# Designing a nanobody against PqqD

An asparagine on a loop of the target sat in the middle of this binding site, with a leucine-bearing strand on one side and a helix carrying acidic and basic side chains on the other. The target was the bacterial peptide chaperone PqqD, from the pyrroloquinoline quinone biosynthesis pathway, and the binder was a nanobody. All structures and binding outcomes here were computed, and none was checked by experiment.

Target sequence: MPDTSATWRPRLASKARLRWDNVEKRHMLVFPEAALLLNETAAEILKLCDGERTVEEIVNTLAHQFVGTDRTLMAEEVMDLLTRIRTRGLLET

Starting nanobody: QVQLVESGGALVQPGGSLRLSCAASGFNIKNSVLRWYRQAPGKEREWVAGMLKDKGKISYEDSVKGRFTISRDDARNTVYLQMNSLKPEDTAVYYCNVEDHFEYWGQGTQVTVSS

The predicted pose of the binder on its target:
Amino acid sequence: MPDTSATWRPRLASKARLRWDNVEKRHMLVFPEAALLLNETAAEILKLCDGERTVEEIVNTLAHQFVGTDRTLMAEEVMDLLTRIRTRGLLET
Amino acid sequence: QVQLVESGGALVQPGGSLRLSCAASGFNIKNSVLRWYRQAPGKEREWVAGMLKDKGKISYEDSVKGRFTISRDDARNTVYLQMNSLKPEDTAVYYCNVEDHFEYWGQGTQVTVSS
């Protein structure tokens, strides 16, 4: 039930935030234990994880933003990222 | 924990060959973008070679095209750079870079091409 793309509205945990790194020219996901460099797609996904959008809406937004990307592949990318950061406790429950 | 460990850097004469390895642990490189970068003393780090996800497109910086070959062994979770016809201007620290959602860097391995 929590993993339905039409109903789940992911939000970054309060302990996690996005930060721009001037050295690597990349966004980072920063939390007490670490800072992880993000690729461009991951950064754009996490910018949309504010509790206001369903996963389906996130996928639709990114498929339009990244022209030529297969929507099914974008959905897989979004779900894989969200699953990985949820496992780390970096999404609100 | 995720680690990338490069090896194979050495001192070699012009015209020689080296094979660099980058062993990944803590994650699977199968669905990752794989890249090699290098940094010569006093210069900025520059991209050398790349391979897109899932045996995707391979591309090279113009100055190494035809001389360097990127490859991977998914069973060993390892990325390679075969460097042939080495020139003094190839002298640099070579870095492995692996990207899925996150971007990981190795510590680098020194390649020196000198007569």

Residues are numbered sequentially along each chain, not by an antibody scheme.

In the starting model, the binder's CDR3 residues Glu99 to Glu103 ran past that asparagine, the target's Asn39. Outside CDR3, the binder's Arg45 formed a salt bridge with the target's Glu24, and its Lys53 formed one with the target's Glu77. The starting design served as the first running best.

## Trial 1: His101Leu

His101Leu, in the binder's CDR3, left predicted binding essentially unchanged. Histidine had rested against the target's Glu77, Asp80, Leu81 and Arg84, hydrogen bonding to Asp80 and to the backbone of Leu81. Leucine lost those bonds but kept the main-chain bond to the target's Asn39 and settled against Ala42, Asp80 and Leu81. Nonpolar contact may have made up for the lost polar interactions. The running best kept histidine.

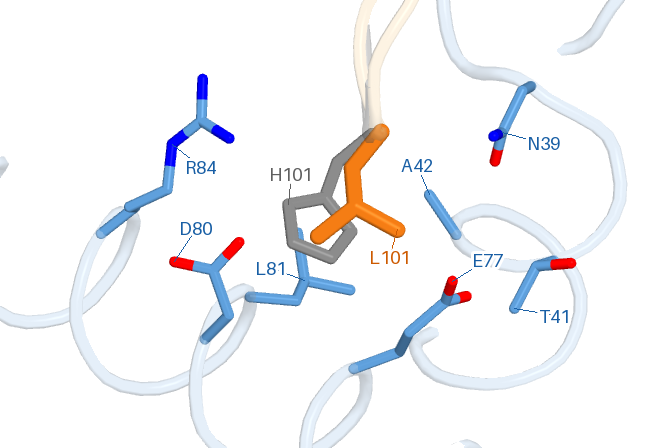
His101Leu near the target's Asn39, Ala42, Asp80 and Leu81, with the old side chain gray, the new one orange and target residues blue. In every panel, a dashed line is a polar contact in that particular model; the text counts only contacts that most of the models share.

## Trial 2: Asp100Glu

With Asp100Glu in CDR3, the nanobody was predicted to bind worse. Aspartate had formed a salt bridge with the target's Arg84 and a backbone hydrogen bond to Asn39, whereas the glutamate variant could not be placed reliably. Since the charge was the same, the extra methylene probably put the carboxylate in a less useful position. Asp100 stayed.

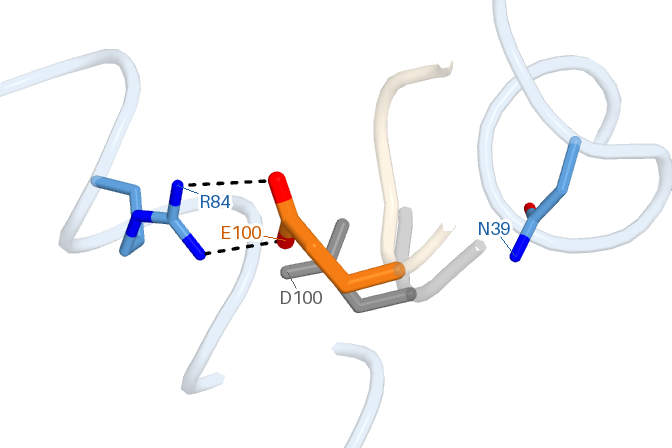
Asp100Glu beside the target's Asn39 and Arg84.

## Trial 3: Glu99Pro and Glu103Asn

Together, the CDR3 substitutions Glu99Pro and Glu103Asn gave a large predicted loss. Glu99 had touched and hydrogen bonded to the target's Asn39. Glu103 had paired with the target's Arg26 and lain along Leu37, bonding to it main chain to main chain. The variant's binding mode was uncertain. Proline could have distorted the loop, but the effects of the two changes could not be separated, and both were dropped.

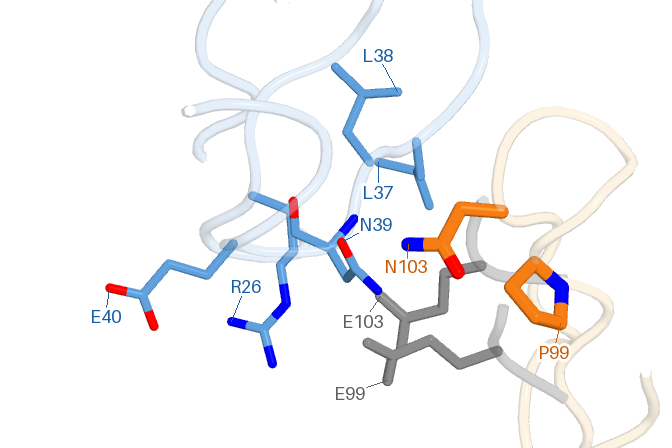
Glu99Pro and Glu103Asn with the target's Arg26, Leu37, Leu38 and Asn39.

## Trial 4: His101Val

His101Val underperformed the running best in silico and was discarded. No dependable arrangement replaced histidine's contacts with the target's Asn39 and the helix around Asp80. Leucine had been tolerated here, so hydrophobicity alone was an unlikely cause. Valine is shorter and branches right next to the backbone, which may have kept it from reaching the helix.

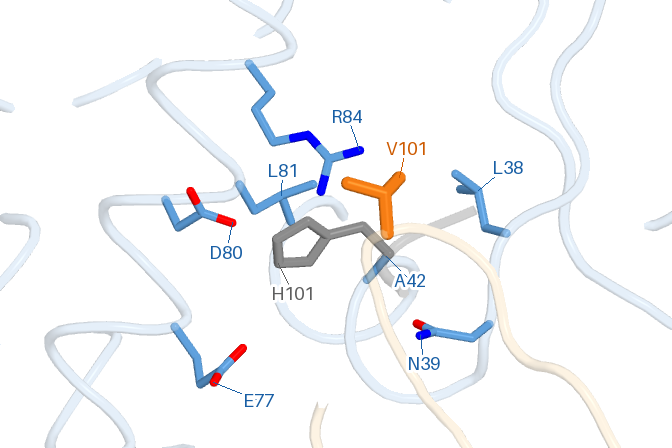
His101Val among the target's Asn39, Ala42, Asp80, Leu81 and Arg84.

## Trial 5: Asp100Tyr and Phe102Ile

Combining Asp100Tyr with Phe102Ile, both in CDR3, sharply reduced predicted binding. The original phenylalanine had nestled against the target's Leu36, Leu38, Leu81 and Arg84, a largely hydrophobic patch between strand and helix. The pair removed both that ring and the charge facing Arg84, and the model gave no trustworthy placement. Either change could have been responsible, and neither was kept.

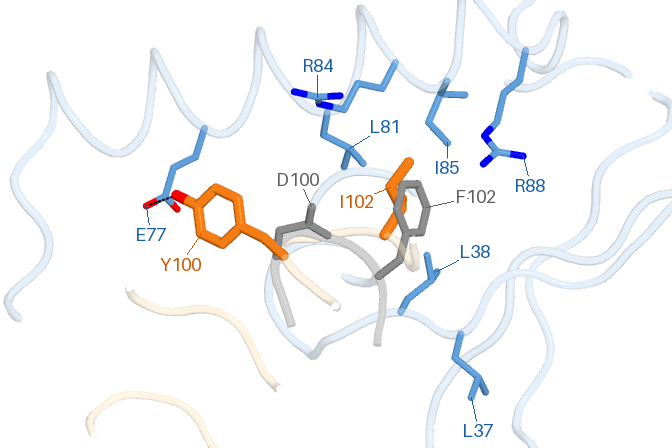
Asp100Tyr and Phe102Ile near the target's Leu38, Leu81, Arg84 and Ile85.

## Trial 6: His101Met

His101Met was predicted to destabilize the complex. Histidine's hydrogen bonds to the target's Asp80 and Leu81 were beyond methionine's chemistry, and the variant's position on the target was unresolved. Histidine and leucine both branch at the gamma carbon, unlike methionine or valine, so this spot may prefer that compact shape. His101 remained.

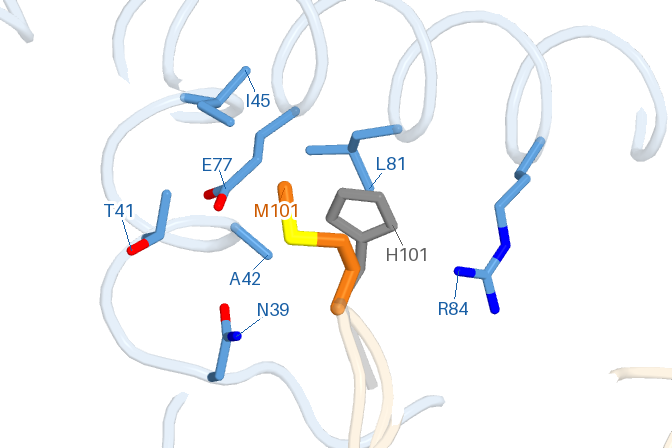
His101Met with the target's Asn39, Ala42, Glu77, Leu81 and Arg84.

## Trial 7: Phe102Leu

The nanobody carrying Phe102Leu was predicted to bind much worse, and was set aside. Phenylalanine had spanned the target's Leu36, Leu38, Leu81 and Arg84, while the leucine variant had no well-defined fit. Leucine is hydrophobic too, but it probably lacked the breadth and flat face needed to cover this patch.

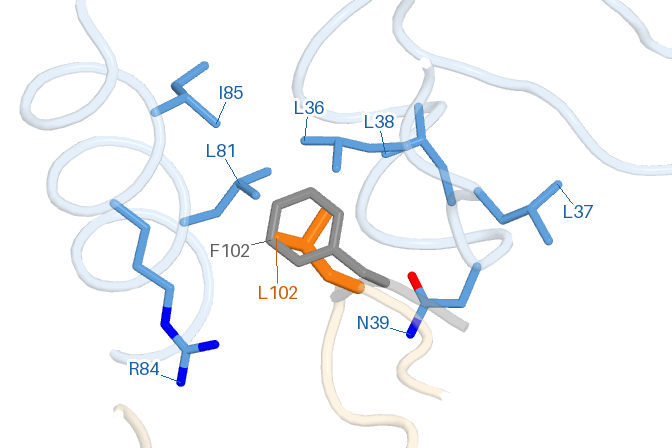
Phe102Leu facing the target's Leu36, Leu38, Leu81 and Arg84.

## Trial 8: Phe102Trp

Phe102Trp produced a predicted loss, though a milder one than leucine had. The model could not settle how this variant met the target, so no new contacts could be read. Keeping an aromatic ring may have limited the damage, with the larger indole still fitting poorly among the target's leucines. Phe102 was retained.

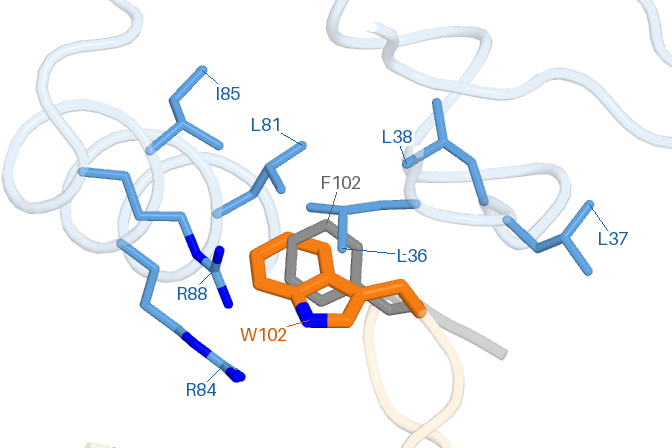
Phe102Trp near the target's Leu36, Leu38, Leu81, Arg84 and Arg88.

## Trial 9: Asn28Thr

Asn28Thr, in the binder's CDR1, improved predicted binding and became part of the running best. Neither asparagine nor threonine made a consistent contact with the target, so the contacts did not explain the gain. An indirect effect on loop shape was possible.

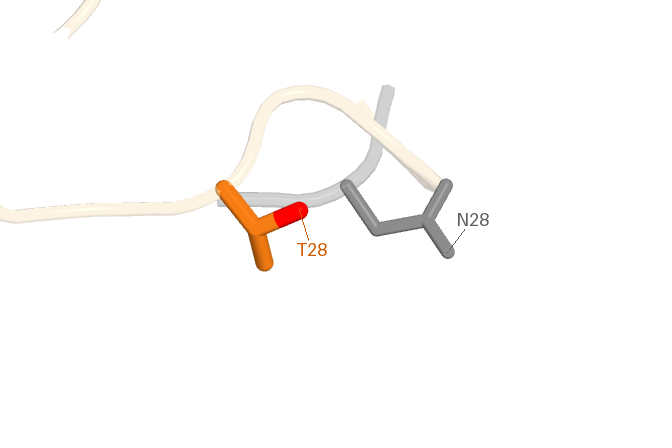
Asn28Thr, with no target residue close enough to be drawn.

## Trial 10: Phe102Met

Phe102Met greatly underperformed the running best in silico. The ring's contacts with the target's leucine patch gave way to an uncertain binding mode. A flexible sulfur-containing chain was apparently no substitute for a rigid ring, consistent with the leucine and tryptophan results. Phenylalanine stayed.

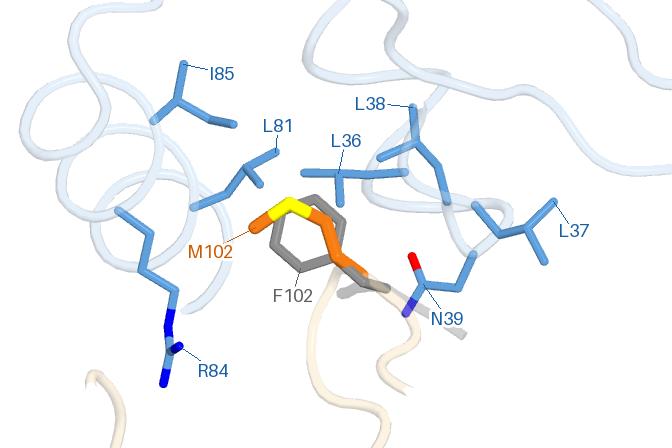
Phe102Met against the target's Leu36, Leu38, Leu81 and Arg84.

## Trial 11: Asp100Gln

Predicted binding fell steeply with Asp100Gln, which was rejected. Glutamine is neutral and cannot reproduce aspartate's salt bridge with the target's Arg84, and the variant could not be positioned with confidence. Glutamate had the same extra length and a smaller penalty, suggesting that both charge and reach mattered.

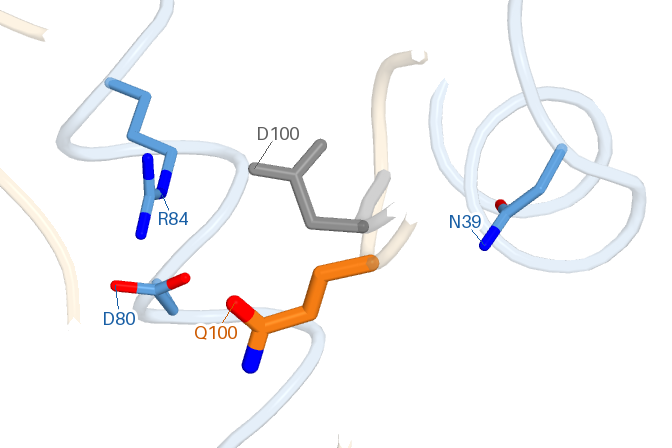
Asp100Gln beside the target's Asn39, Asp80 and Arg84.

## Trial 12: Glu103Ile

Glu103Ile brought a large predicted gain and joined Thr28 in the running best. Glutamate's salt bridge with the target's Arg26 disappeared, but the main-chain bond to Leu37 survived, and isoleucine made close contact with the target's Arg26, Leu38 and Asn39.

An exposed salt bridge often contributes little because water competes for both charges. Isoleucine could instead cover nonpolar surface, including the carbon chain of the arginine. Its beta branching also favors an extended backbone, which may have supported pairing with the target's strand.

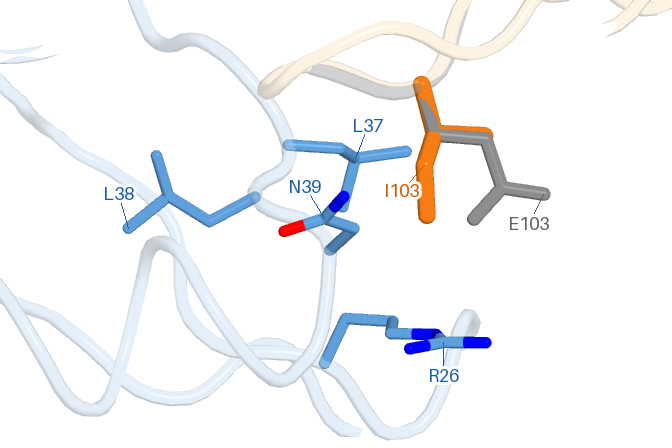
Glu103Ile alongside the target's Arg26, Leu37, Leu38 and Asn39.

## Trial 13: Asp100Tyr

On its own, Asp100Tyr was predicted to destabilize the complex severely. Tyrosine hydrogen bonded to the target's Asp80 and leaned on Arg84, but the salt bridge and the backbone bond to Asn39 were gone. Next door, the binder's His101 lost its bond to the target's Asp80 and its contact with Arg84, instead touching Ala42 and bonding to the backbone of Glu77. The new contacts apparently did not repay the lost charge pair and the disturbance to its neighbor. Asp100 was kept.

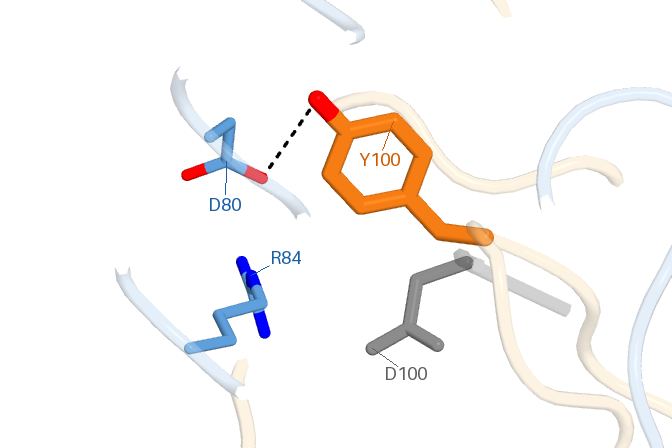
Asp100Tyr with the target's Asp80 and Arg84.

## Trial 14: Asp100Leu and His101Lys

The variant with Asp100Leu and His101Lys was predicted to bind far worse, and both substitutions were dropped. Lysine might have complemented the target's Glu77 or Asp80, but no credible arrangement emerged. The pair removed the salt bridge to the target's Arg84 and put a long cation where histidine had touched that arginine. Their separate contributions were unknown.

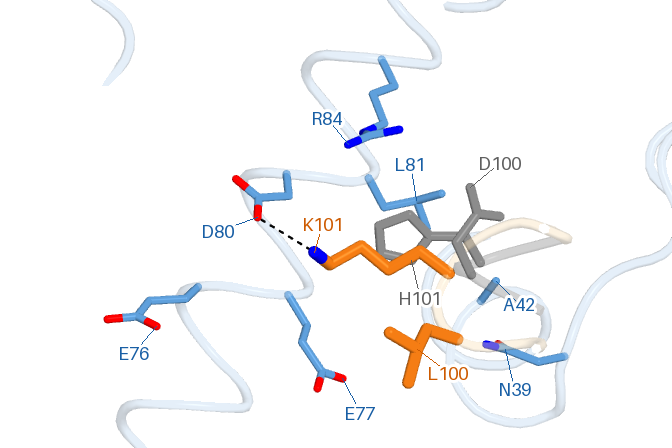
Asp100Leu and His101Lys near the target's Asn39, Glu77, Asp80 and Arg84.

## Trial 15: Ile103Pro

Ile103Pro caused a large predicted loss. Isoleucine had combined side-chain packing with a main-chain hydrogen bond to the target's Leu37, and the proline variant had no reliable placement. Proline lacks a backbone NH and restricts the chain's geometry, so it probably disrupted that strand pairing. Ile103 remained.

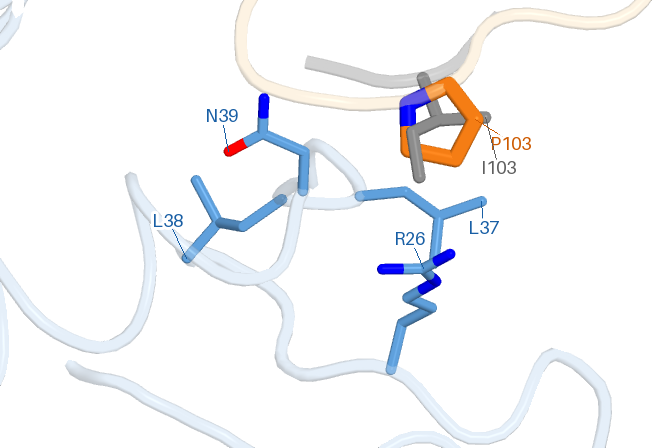
Ile103Pro, laid onto the earlier design's pose, with the target's Arg26, Leu37, Leu38 and Asn39.

## Trial 16: Asp100Ser and Ile103Val

Asp100Ser together with Ile103Val strongly reduced predicted binding. Serine kept the backbone bond to the target's Asn39 but lost the salt bridge to Arg84. Valine still bonded to the target's Leu37 and touched Arg26 and Asn39, yet no longer reached Leu38.

The binder's His101 and Phe102 also lost contact with the target's Arg84, although Phe102 picked up Leu81. The binder's Glu99 traded its hydrogen bond to the target's Asn39 for a salt bridge with Arg26, which also came close to the binder's like-charged Arg35. Losing hold of Arg84 would fit the other results at position 100, but valine could have contributed. Neither was kept.

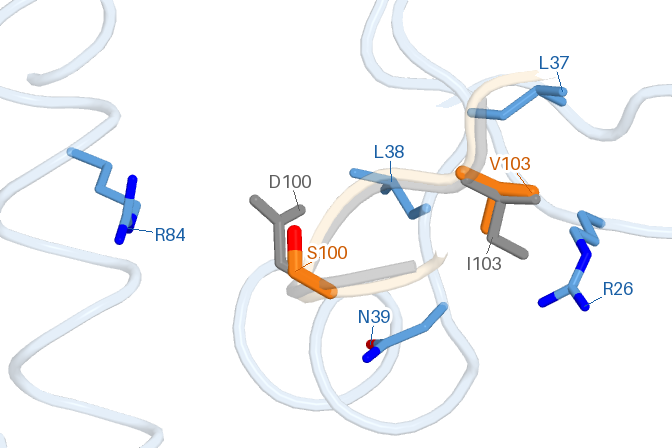
Asp100Ser and Ile103Val with the target's Arg26, Leu38, Asn39 and Arg84.

## Trial 17: Glu99Asp and Tyr104Phe

With Glu99Asp and Tyr104Phe, both in CDR3, the nanobody outperformed the running best in silico, and both were carried forward. The shorter aspartate still touched and hydrogen bonded to the target's Asn39. Tyrosine had only grazed the target's Arg84, and phenylalanine merely brushed Leu36.

The binder's Phe102 gained contact with the target's Leu81, while its Asp100 lost the backbone bond to Asn39 and came near the like-charged Asp80. Better seating of Phe102 may have helped, but these mixed changes did not clearly explain the gain, and neither substitution could be credited alone.

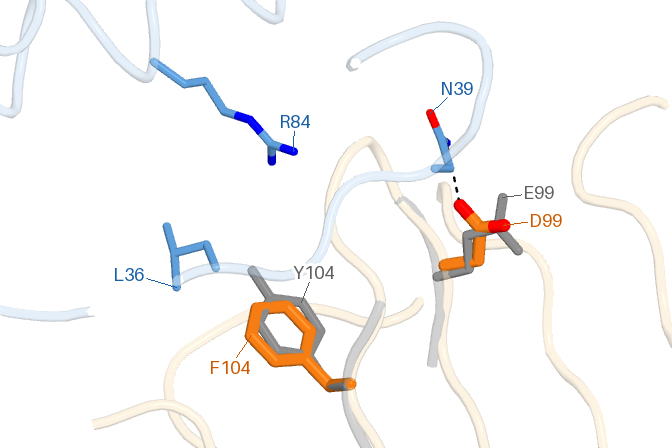
Glu99Asp and Tyr104Phe near the target's Leu36, Asn39 and Arg84.

## The resulting design

The overall best design carried Asn28Thr, Glu99Asp, Glu103Ile and Tyr104Phe. It was predicted to bind far better than the start, with a confidently modelled interface.

Final nanobody: QVQLVESGGALVQPGGSLRLSCAASGFTIKNSVLRWYRQAPGKEREWVAGMLKDKGKISYEDSVKGRFTISRDDARNTVYLQMNSLKPEDTAVYYCNVDDHFIFWGQGTQVTVSS

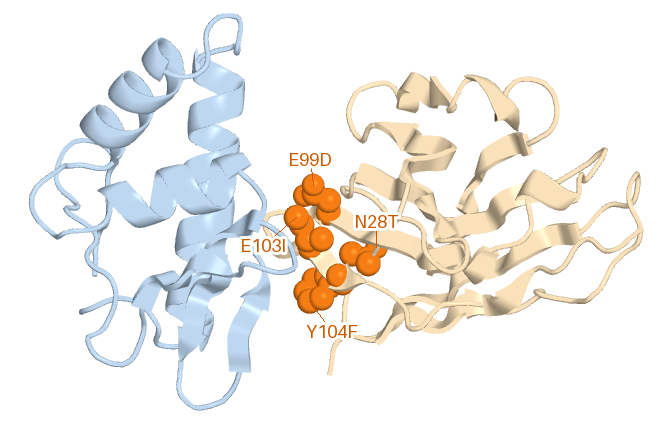
The whole final complex, with the target pale blue, the binder pale orange and side chains that differ from the start as orange spheres.

## What this target wants from a binder

The predictions favored a CDR3 that pairs its main chain with the target's Leu37 and Asn39, through binder positions 103 and 101. They preferred isoleucine to glutamate at 103, even opposite the target's Arg26. Position 102 called for phenylalanine against the target's Leu36, Leu38 and Leu81, and position 100 for a short acidic side chain facing Arg84. At 101, histidine and leucine did about equally well against the helix, while either acid at 99 could hydrogen bond to the target's Asn39.

At the edges, the final model had the binder's Arg45 and Trp105 meeting the target's Glu24, and its Lys53 paired with Glu77, though none was varied. Thr28 was favored for unclear reasons, and Asp99 and Phe104 only as a pair.

The predictions argued against lengthening or neutralizing Asp100, placing valine or methionine at 101, swapping Phe102 for an aliphatic side chain or a larger ring, and putting proline at 103, where the backbone pairs with the target's strand.